# Mutating a nanobody against a Staphylococcus sporulation control protein

The target was the sporulation control protein from Staphylococcus.

Target sequence: MFEKLLSSFGVSNLKVDTKVKGDKLYISDELIGTVYIKGGATEEVIDKIELTLIERIENTDPTSDFQTLENEIDRFEIKELIKVGEKENYQQSFTFKVNTIDLKHRPKKLILKTHVYLASSIDNYDEDEIKVIYR

Starting nanobody, numbered sequentially along the chain: QVQLQESGGGLVQPGGSLRLSCAASGSSISLYIVGWYRQPPGKQREWVATITSDGSTIYADSVKGRFAISRDNAKNTVYLQMNDLKPEDTAVYYCNAKRGPDLSWGQGTQVTVSS

Modelled complex:
């Protein structure tokens, strides 16, 4: 009984939504956007916000248990303790200068993963599709 | 996985002081972000204070200036020093420790502030 009550303390109603300007990455440019955070039922502490740019590849090997594979292109961290009040709207702007050395095979789209690290709850995530524009 | 045990709760008069301890076992507490939370009678759990692995601290507005969170790595213990206690500080106090997906809570210790 008590252990079940304590395990429910790990669930957060905090919501995260990341928006990238234009939903595109031009090579030699940067991703500019905002992480929108809506506080949950209680005040919570964010330890950091991590943005990871990945390539998600369909696994066509019929003998594999894995349906997709993920390759990390680059990563950006906002390391800051942030108090987010009950149902508070919080915004964190970012400029993510992308290292494009791992884009030489010219993928057409990438996934931007947002990882919000919570001090007392299971972490929150968001994903966004980013189109890559080559010139 | 880290295991946590709170202690130091009790009955205290308004204006008094109390120090809570959060003793860790199974892992070094220095690797974790550690927080204190409280659940007042009839209310939902609320955040009180946090100390990070690098020693940074942050406090809820209702306790800032009266409470202090600290860590003793040699004793594998996190403390909450509570000064100038008020009736509204009456609650069950819990500590937790988080490192990536590893999240643990203590069982709680009762603090009652009453004349």
């Amino acid at each position: 009984m008590f252990e079940k009550l304590l395990s429910s303390f790990g669930v957060s109603n905090l919501k995260v939504d990341t928006k990238v300007k234009g939903d595109k990455l031009y090579i030699s440019d940067e991703l500019i956007g905002t992480v929108y955070i809506k506080g949950g039922a209680t005040e919570e502490v964010i330890d950091k916000i991590e943005l990871t740019l990945i390539e998600r590849i369909e696994n066509t090997d019929p003998t594999s248990d894995f349906q997709t594979l993920e390759n990390e292109i680059d990563r950006f961290e906002i390391k800051e303790l942030i108090k987010v009040g009950e149902k508070e709207n919080y915004q964190q702007s970012f400029t993510f200068k992308v290292n494009t050395i791992d884009l030489k095979h010219r993928p057409k789209k990438l996934i931007l993963k947002t990882h919000v690290y919570l001090a007392s709850s299971i972490d929150n995530y968001d994903e966004d599709e980013i189109k890559v524009i080559y010139r | 996985q880290v295991q946590l045990q709170e202690s130091g709760g009790g009955l205290v008069q308004p204006g008094g002081s109390l120090r809570l301890s959060c003793a860790a076992s199974g892992s070094s507490i220095s690797l974790y972000i550690v927080g204190w939370y409280r659940q007042p009678p009839g209310k939902q759990r609320e955040w009180v204070a946090t100390i990070t692995s690098d020693g940074s601290t942050i406090y809820a507005d209702s306790v800032k200036g009266r409470f202090a969170i600290s860590r003793d790595n040699a004793k594998n213990t996190v403390y909450l020093q509570m000064n100038d206690l008020k009736p509204e500080d009456t609650a069950v106090y819990y500590c937790n420790a988080k490192r990536g997906p590893d999240l643990s809570w203590g069982q709680g210790t009762q603090v009652t502030v009453s004349s």

All structures and effects on binding described here were predicted by computation, and none was measured in a laboratory.

## Trial 1: I33Q

The I33Q variant was predicted to associate with the target far less readily than the parent sequence, the best design so far. In the binder's CDR1, Ile33 had rested against target Asp47 and Ala119, whereas glutamine gave no reliable binding pose. A flexible, polar amide probably made a poor substitute for a compact hydrocarbon.

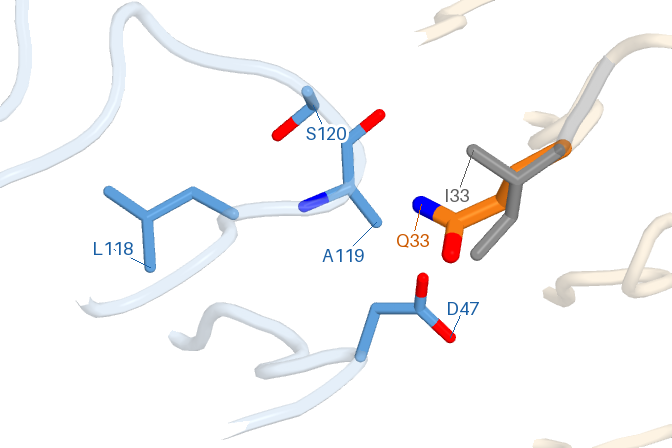
I33Q laid onto the parent's pose, with the old side chain gray, the new one orange, and target Asp47, Leu118, Ala119 and Ser120 blue. These views use one predicted model apiece and draw its polar contacts as dashes; the text counts only contacts that most of the models share.

## Trial 2: N96D

Predicted affinity was compromised by N96D. Asn96, in the binder's CDR3, had only grazed target Ala119 and Ser120, yet the aspartate variant could not be placed with confidence. The two side chains are almost the same shape, which suggested that the cost lay in adding a negative charge or losing a hydrogen-bond donor.

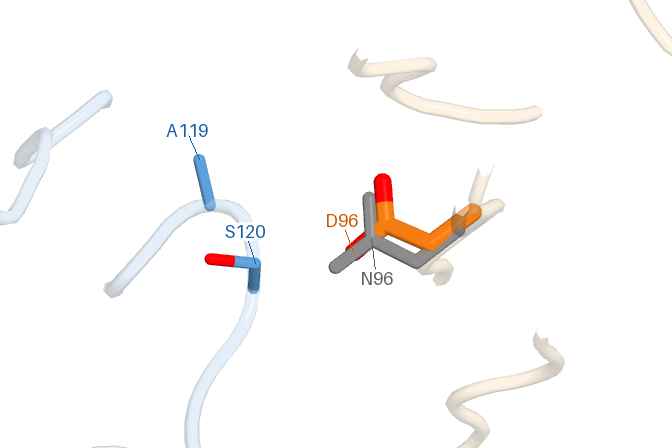
N96D beside target Ala119 and Ser120.

## Trial 3: L103S

Within the binder, L103S greatly decreased the computed affinity for the target. Leu103 of CDR3 had lain against Ser120 and Ser121 in a target loop, and with serine the binding pose became uncertain. Even polar residues offer surface for packing, and the short replacement probably could not cover it.

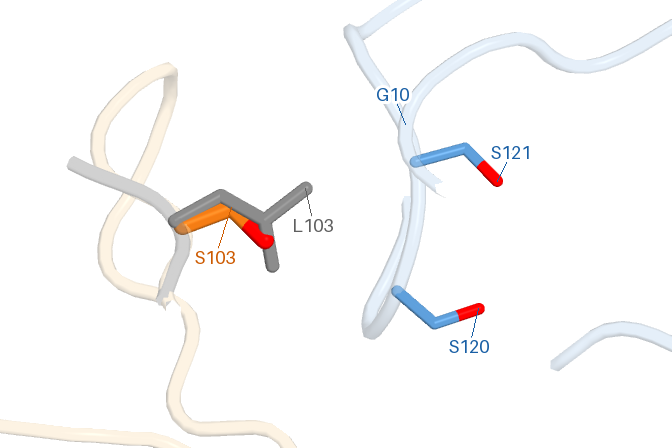
L103S superimposed on the parent's pose, near target Gly10, Ser120 and Ser121.

## Trial 4: K98P

With K98P, the nanobody was expected to bind more loosely. Its CDR3 residue Lys98 had formed a salt bridge with target Asp123, donated a hydrogen bond to the backbone of Leu118 and packed against Ala119. Proline can supply neither the charge nor the hydrogen bond, a likely reason that no dependable complex emerged.

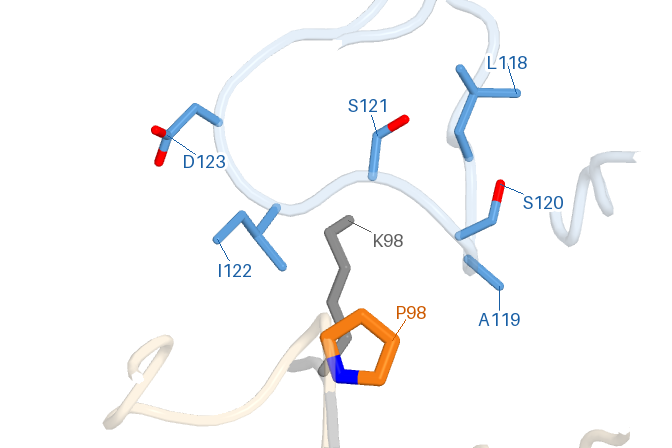
K98P alongside the target segment from Leu118 to Asp123.

## Trial 5: N96W

The N96W variant was modelled as associating much less readily than the parent sequence. The light contact of binder Asn96 with target Ala119 and Ser120 gave way to an uncertain pose. The large indole ring may not have fitted beside this loop, since a residue that makes little contact does not necessarily have room to grow.

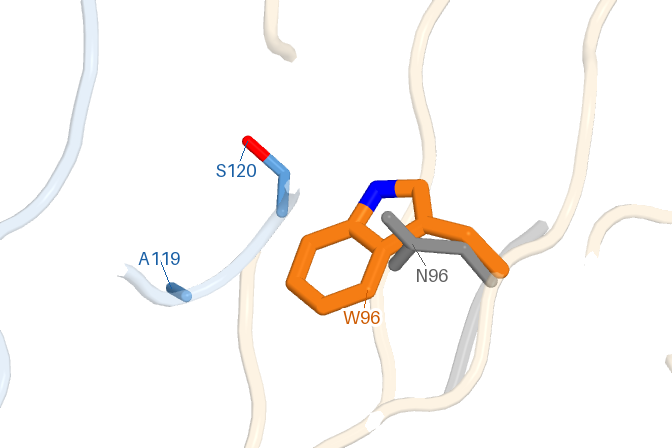
N96W next to target Ala119 and Ser120.

## Trial 6: L103K

Computed affinity was severely compromised by L103K. Binder Leu103 had packed against target Ser120 and Ser121, but the lysine variant found no convincing position. Lysine has ample length, so reach alone seemed insufficient; its narrow chain and charged tip probably suited this surface less well than leucine's branched, nonpolar end.

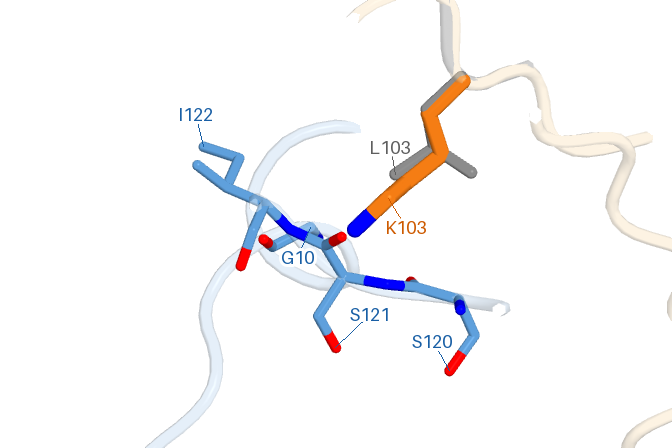
L103K laid onto the parent's pose, with target Gly10, Ser120, Ser121 and Ile122.

## Trial 7: L103Y

The L103Y mutation decreased the binder's predicted affinity. No trustworthy pose showed whether tyrosine could take over leucine's contacts with target Ser120 and Ser121. The penalty was nevertheless smaller than with serine or lysine, perhaps because the aromatic ring retained some hydrophobic bulk, although in a different shape.

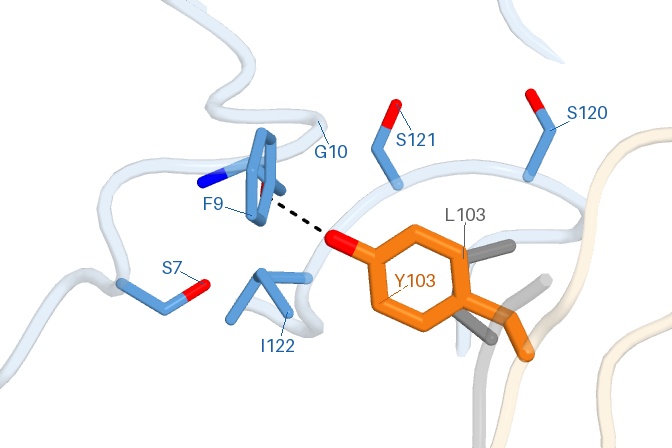
L103Y among target residues including Phe9, Ser120 and Ser121.

## Trial 8: L103E

A nanobody carrying L103E was predicted to bind far more loosely. The mutation put a carboxylate where leucine had met target Ser120 and Ser121, and the complex could no longer be modelled reliably. Because lysine had also fared badly, the position appeared to disfavor charge of either sign.

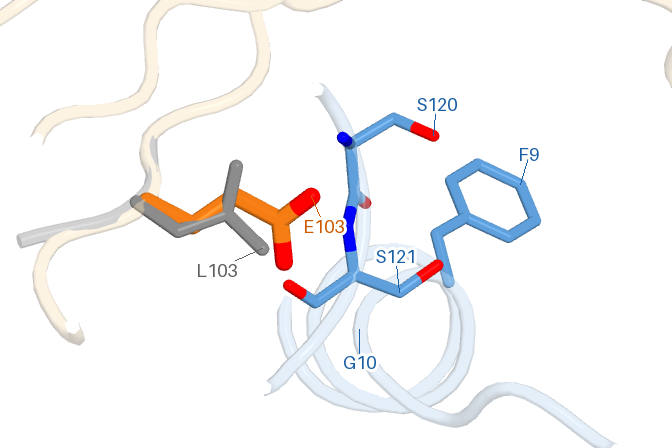
L103E overlaid on the parent's pose, near target Phe9, Gly10, Ser120 and Ser121.

## Trial 9: I33A

The I33A variant was expected to associate far less readily than the parent sequence. Alanine left only a methyl group where binder Ile33 had touched target Asp47 and Ala119, and no clear binding arrangement was found. Taken with the glutamine result, this suggested that the position needed both nonpolar character and enough volume.

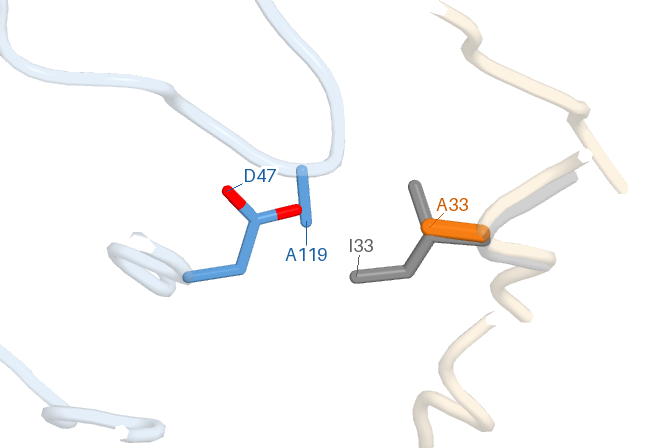
I33A beside target Asp47 and Ala119.

## Trial 10: K98Y

Modelled affinity was heavily compromised by K98Y. Binder Lys98 had engaged both target Asp123 and the backbone of Leu118, whereas the tyrosine variant lacked a credible pose. Tyrosine can donate a hydrogen bond but cannot replace the salt bridge, and its rigid ring may also have fitted poorly along the target loop.

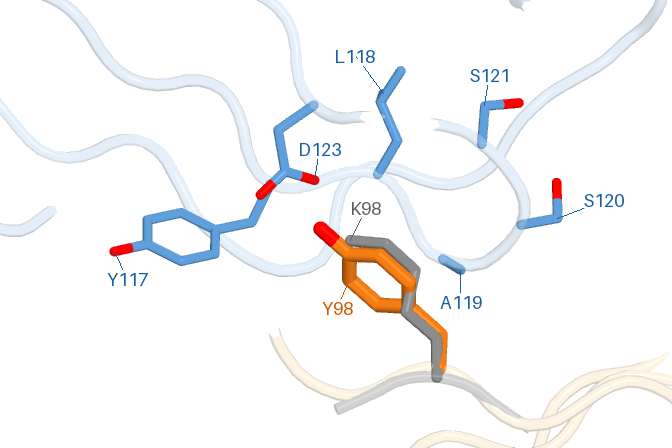
K98Y laid onto the parent's pose, with target residues including Tyr117, Leu118, Ala119 and Asp123.

## Trial 11: L103V

Within the binder, L103V sharply decreased the predicted affinity. Although valine is hydrophobic, the variant could not be positioned reliably against target Ser120 and Ser121. Valine is one carbon shorter than leucine and branches closer to the backbone, so it probably fell short of the surface that leucine had covered.

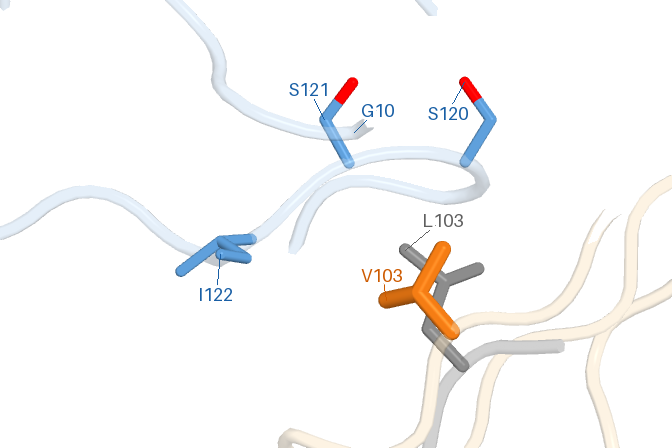
L103V near target Gly10, Ser120, Ser121 and Ile122.

## Trial 12: S56K

With S56K, the nanobody was predicted to bind more tightly than the parent sequence, which was still the starting design. Ser56 in the binder's CDR2 had only brushed target Leu81, and lysine did the same, so direct contact did not explain the gain.

Nearby, however, binder Ile58 gained packing against target Val45, and binder Tyr59 gained a backbone hydrogen bond to target Lys83. The mutation may have helped this part of CDR2 settle against the target's strands. S56K was carried forward into the parent sequence.

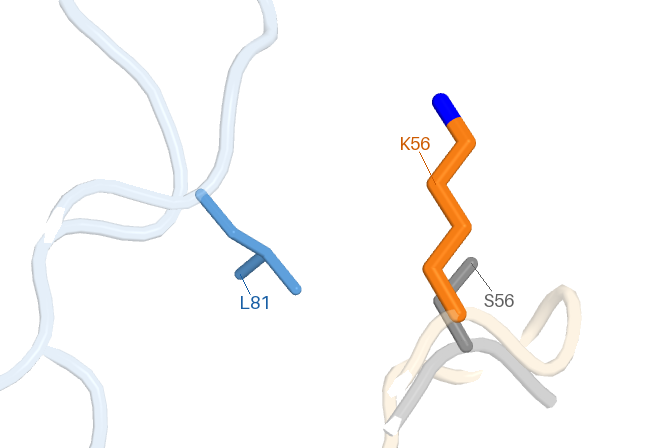
S56K beside target Leu81.

## Trial 13: I33R

The I33R variant was computed to associate much less readily than the new parent sequence. Binder Ile33 had packed against target Asp47 and Ala119. Arginine could in principle pair with that aspartate, but no reliable pose resulted. As with glutamine and alanine, the loss of a well-fitting hydrophobic side chain was the likely cause.

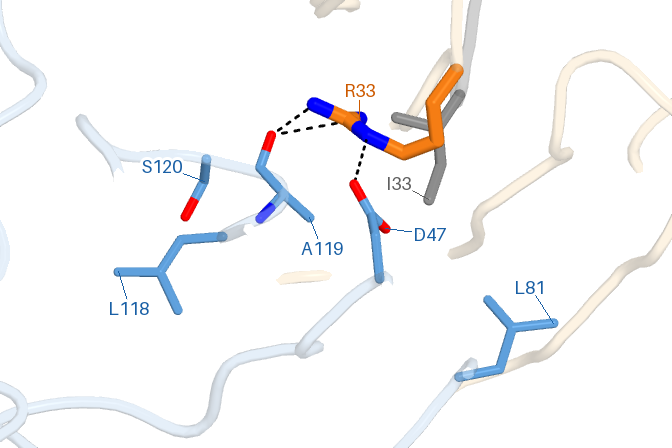
I33R among target residues including Asp47, Leu81 and Ala119.

## Trial 14: K98N

Predicted affinity was greatly compromised by K98N. In the current parent sequence, Lys98 hydrogen-bonded to the backbones of target Leu118 and Ser121, packed against Leu118 and Ala119, and paired with Asp123. Asparagine left the pose unresolved. Though polar, it is short and neutral, and presumably could not sustain this network.

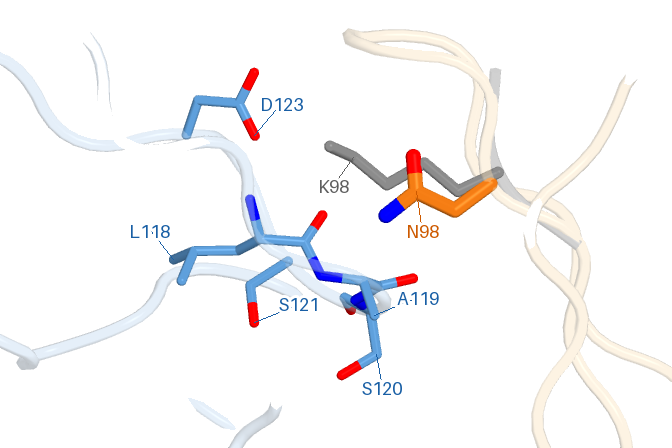
K98N superimposed on the parent's pose, with target Leu118 to Ser121 and Asp123.

## Trial 15: L103T

The L103T mutation greatly decreased the binder's expected affinity. Leu103 rested on target Ser120 in this parent sequence, and threonine yielded no well-defined complex. Threonine combines the short, branched shape of valine with the hydroxyl of serine, so the result again pointed to a need for a longer nonpolar side chain.

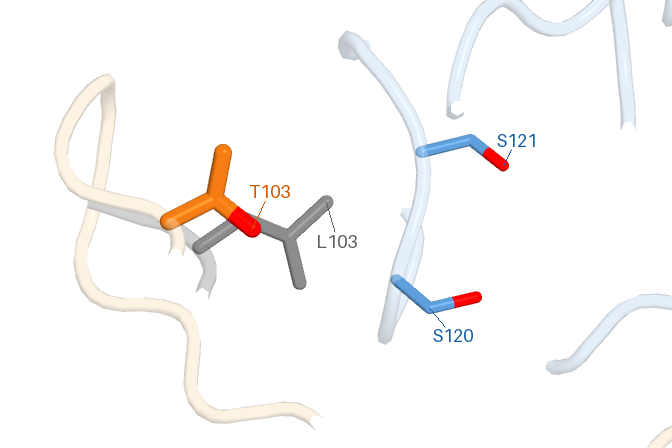
L103T next to target Ser120 and Ser121.

## Trial 16: T52V

The nanobody bearing T52V was predicted to bind far more loosely. Thr52 in its CDR2 had packed against target Leu81, and valine kept that contact, so the packing did not account for the loss. The mutation exchanged a hydroxyl for a methyl group with little change in shape. That hydroxyl may have supported the CDR2 conformation or interacted favorably with water.

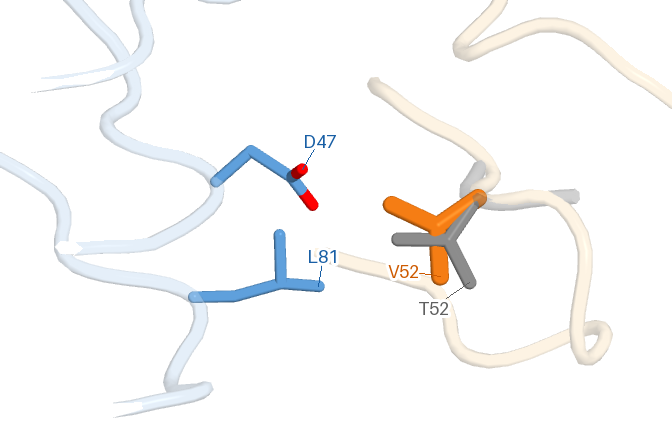
T52V near target Asp47 and Leu81.

## Trial 17: K98S

The K98S variant was modelled as associating far less readily than the parent sequence. The bonds from binder Lys98 to target Asp123 and the backbones of Leu118 and Ser121 gave way to an uncertain pose. Every replacement tried here had removed a positive charge at the end of a long, flexible chain, the most plausible shared cause of their losses.

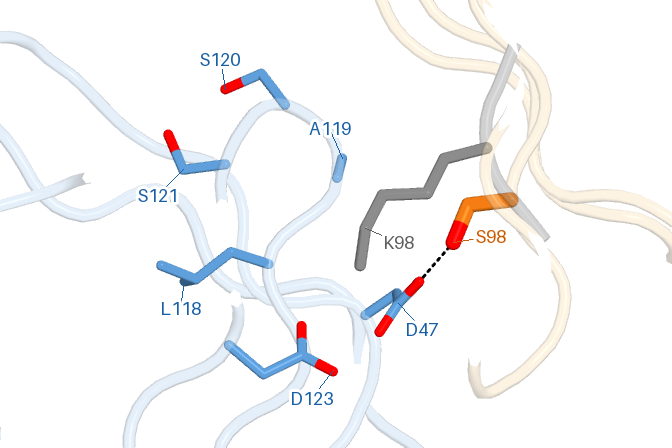
K98S with target residues including Asp47, Leu118, Ser121 and Asp123.

## Trial 18: T52S

Predicted affinity was improved by T52S. Like threonine, binder Ser52 packed against target Leu81, and the differences arose elsewhere. Binder Thr50 gained packing against target Val45, and binder Asn96 formed a hydrogen bond to the backbone of target Ala119. In the binder's framework, Tyr37 lost its hydrogen bond to target Ser120, and Gln44 lost contact with target Thr42.

Serine retained the hydroxyl that valine lacked while shedding a methyl group, which may have let the nanobody seat itself more favorably. T52S was kept alongside S56K.

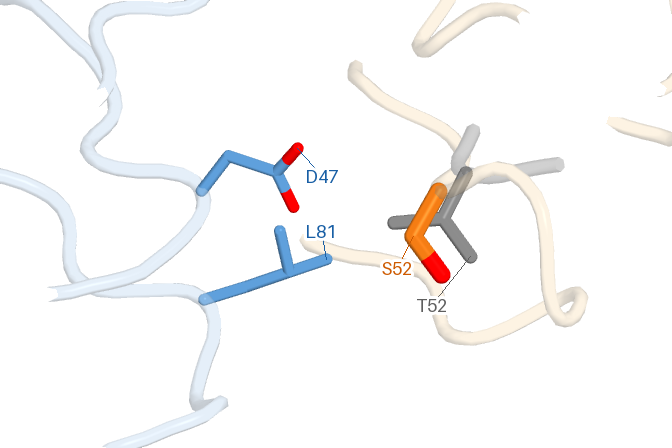
T52S beside target Asp47 and Leu81.

## The T52S/S56K design

The best design overall was T52S/S56K. Its interface was modelled with confidence, and its predicted binding was far better than that of the starting nanobody.

Final sequence: QVQLQESGGGLVQPGGSLRLSCAASGSSISLYIVGWYRQPPGKQREWVATISSDGKTIYADSVKGRFAISRDNAKNTVYLQMNDLKPEDTAVYYCNAKRGPDLSWGQGTQVTVSS

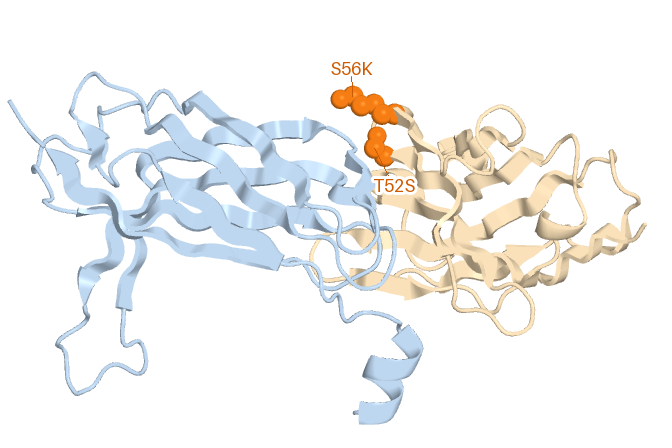
The whole T52S/S56K complex, with the target pale blue, the binder pale orange and the mutated side chains as orange spheres.

## What this target wants from a binder

Along the target segment from Leu118 to Asp123, the predictions favored keeping the binder's original side chains. Lys98 provided the reach and positive charge to engage Asp123 and the nearby target backbone. Ile33 supplied nonpolar bulk against target Asp47 and Ala119, as Leu103 did against Ser120 and Ser121. At binder position 96, a modest, neutral amide able to bond to the backbone of target Ala119 was preferred.

Around target Val45 and Leu81 to Lys83, the predictions favored a small hydroxyl side chain at binder position 52 and lysine at 56, both of which lay against Leu81 in the final complex. Binder Trp47, Thr50 and Ile58 added packing, while Tyr59 and Asp61 held target Lys83 through a backbone hydrogen bond and a salt bridge, respectively. These supporting positions were not tested by mutation.

The predictions argued against shortening binder Ile33 or Leu103 or making either polar or charged, and against replacing Lys98. They also disfavored an acid or a bulky ring at position 96, and valine in place of the hydroxyl-bearing residue at 52.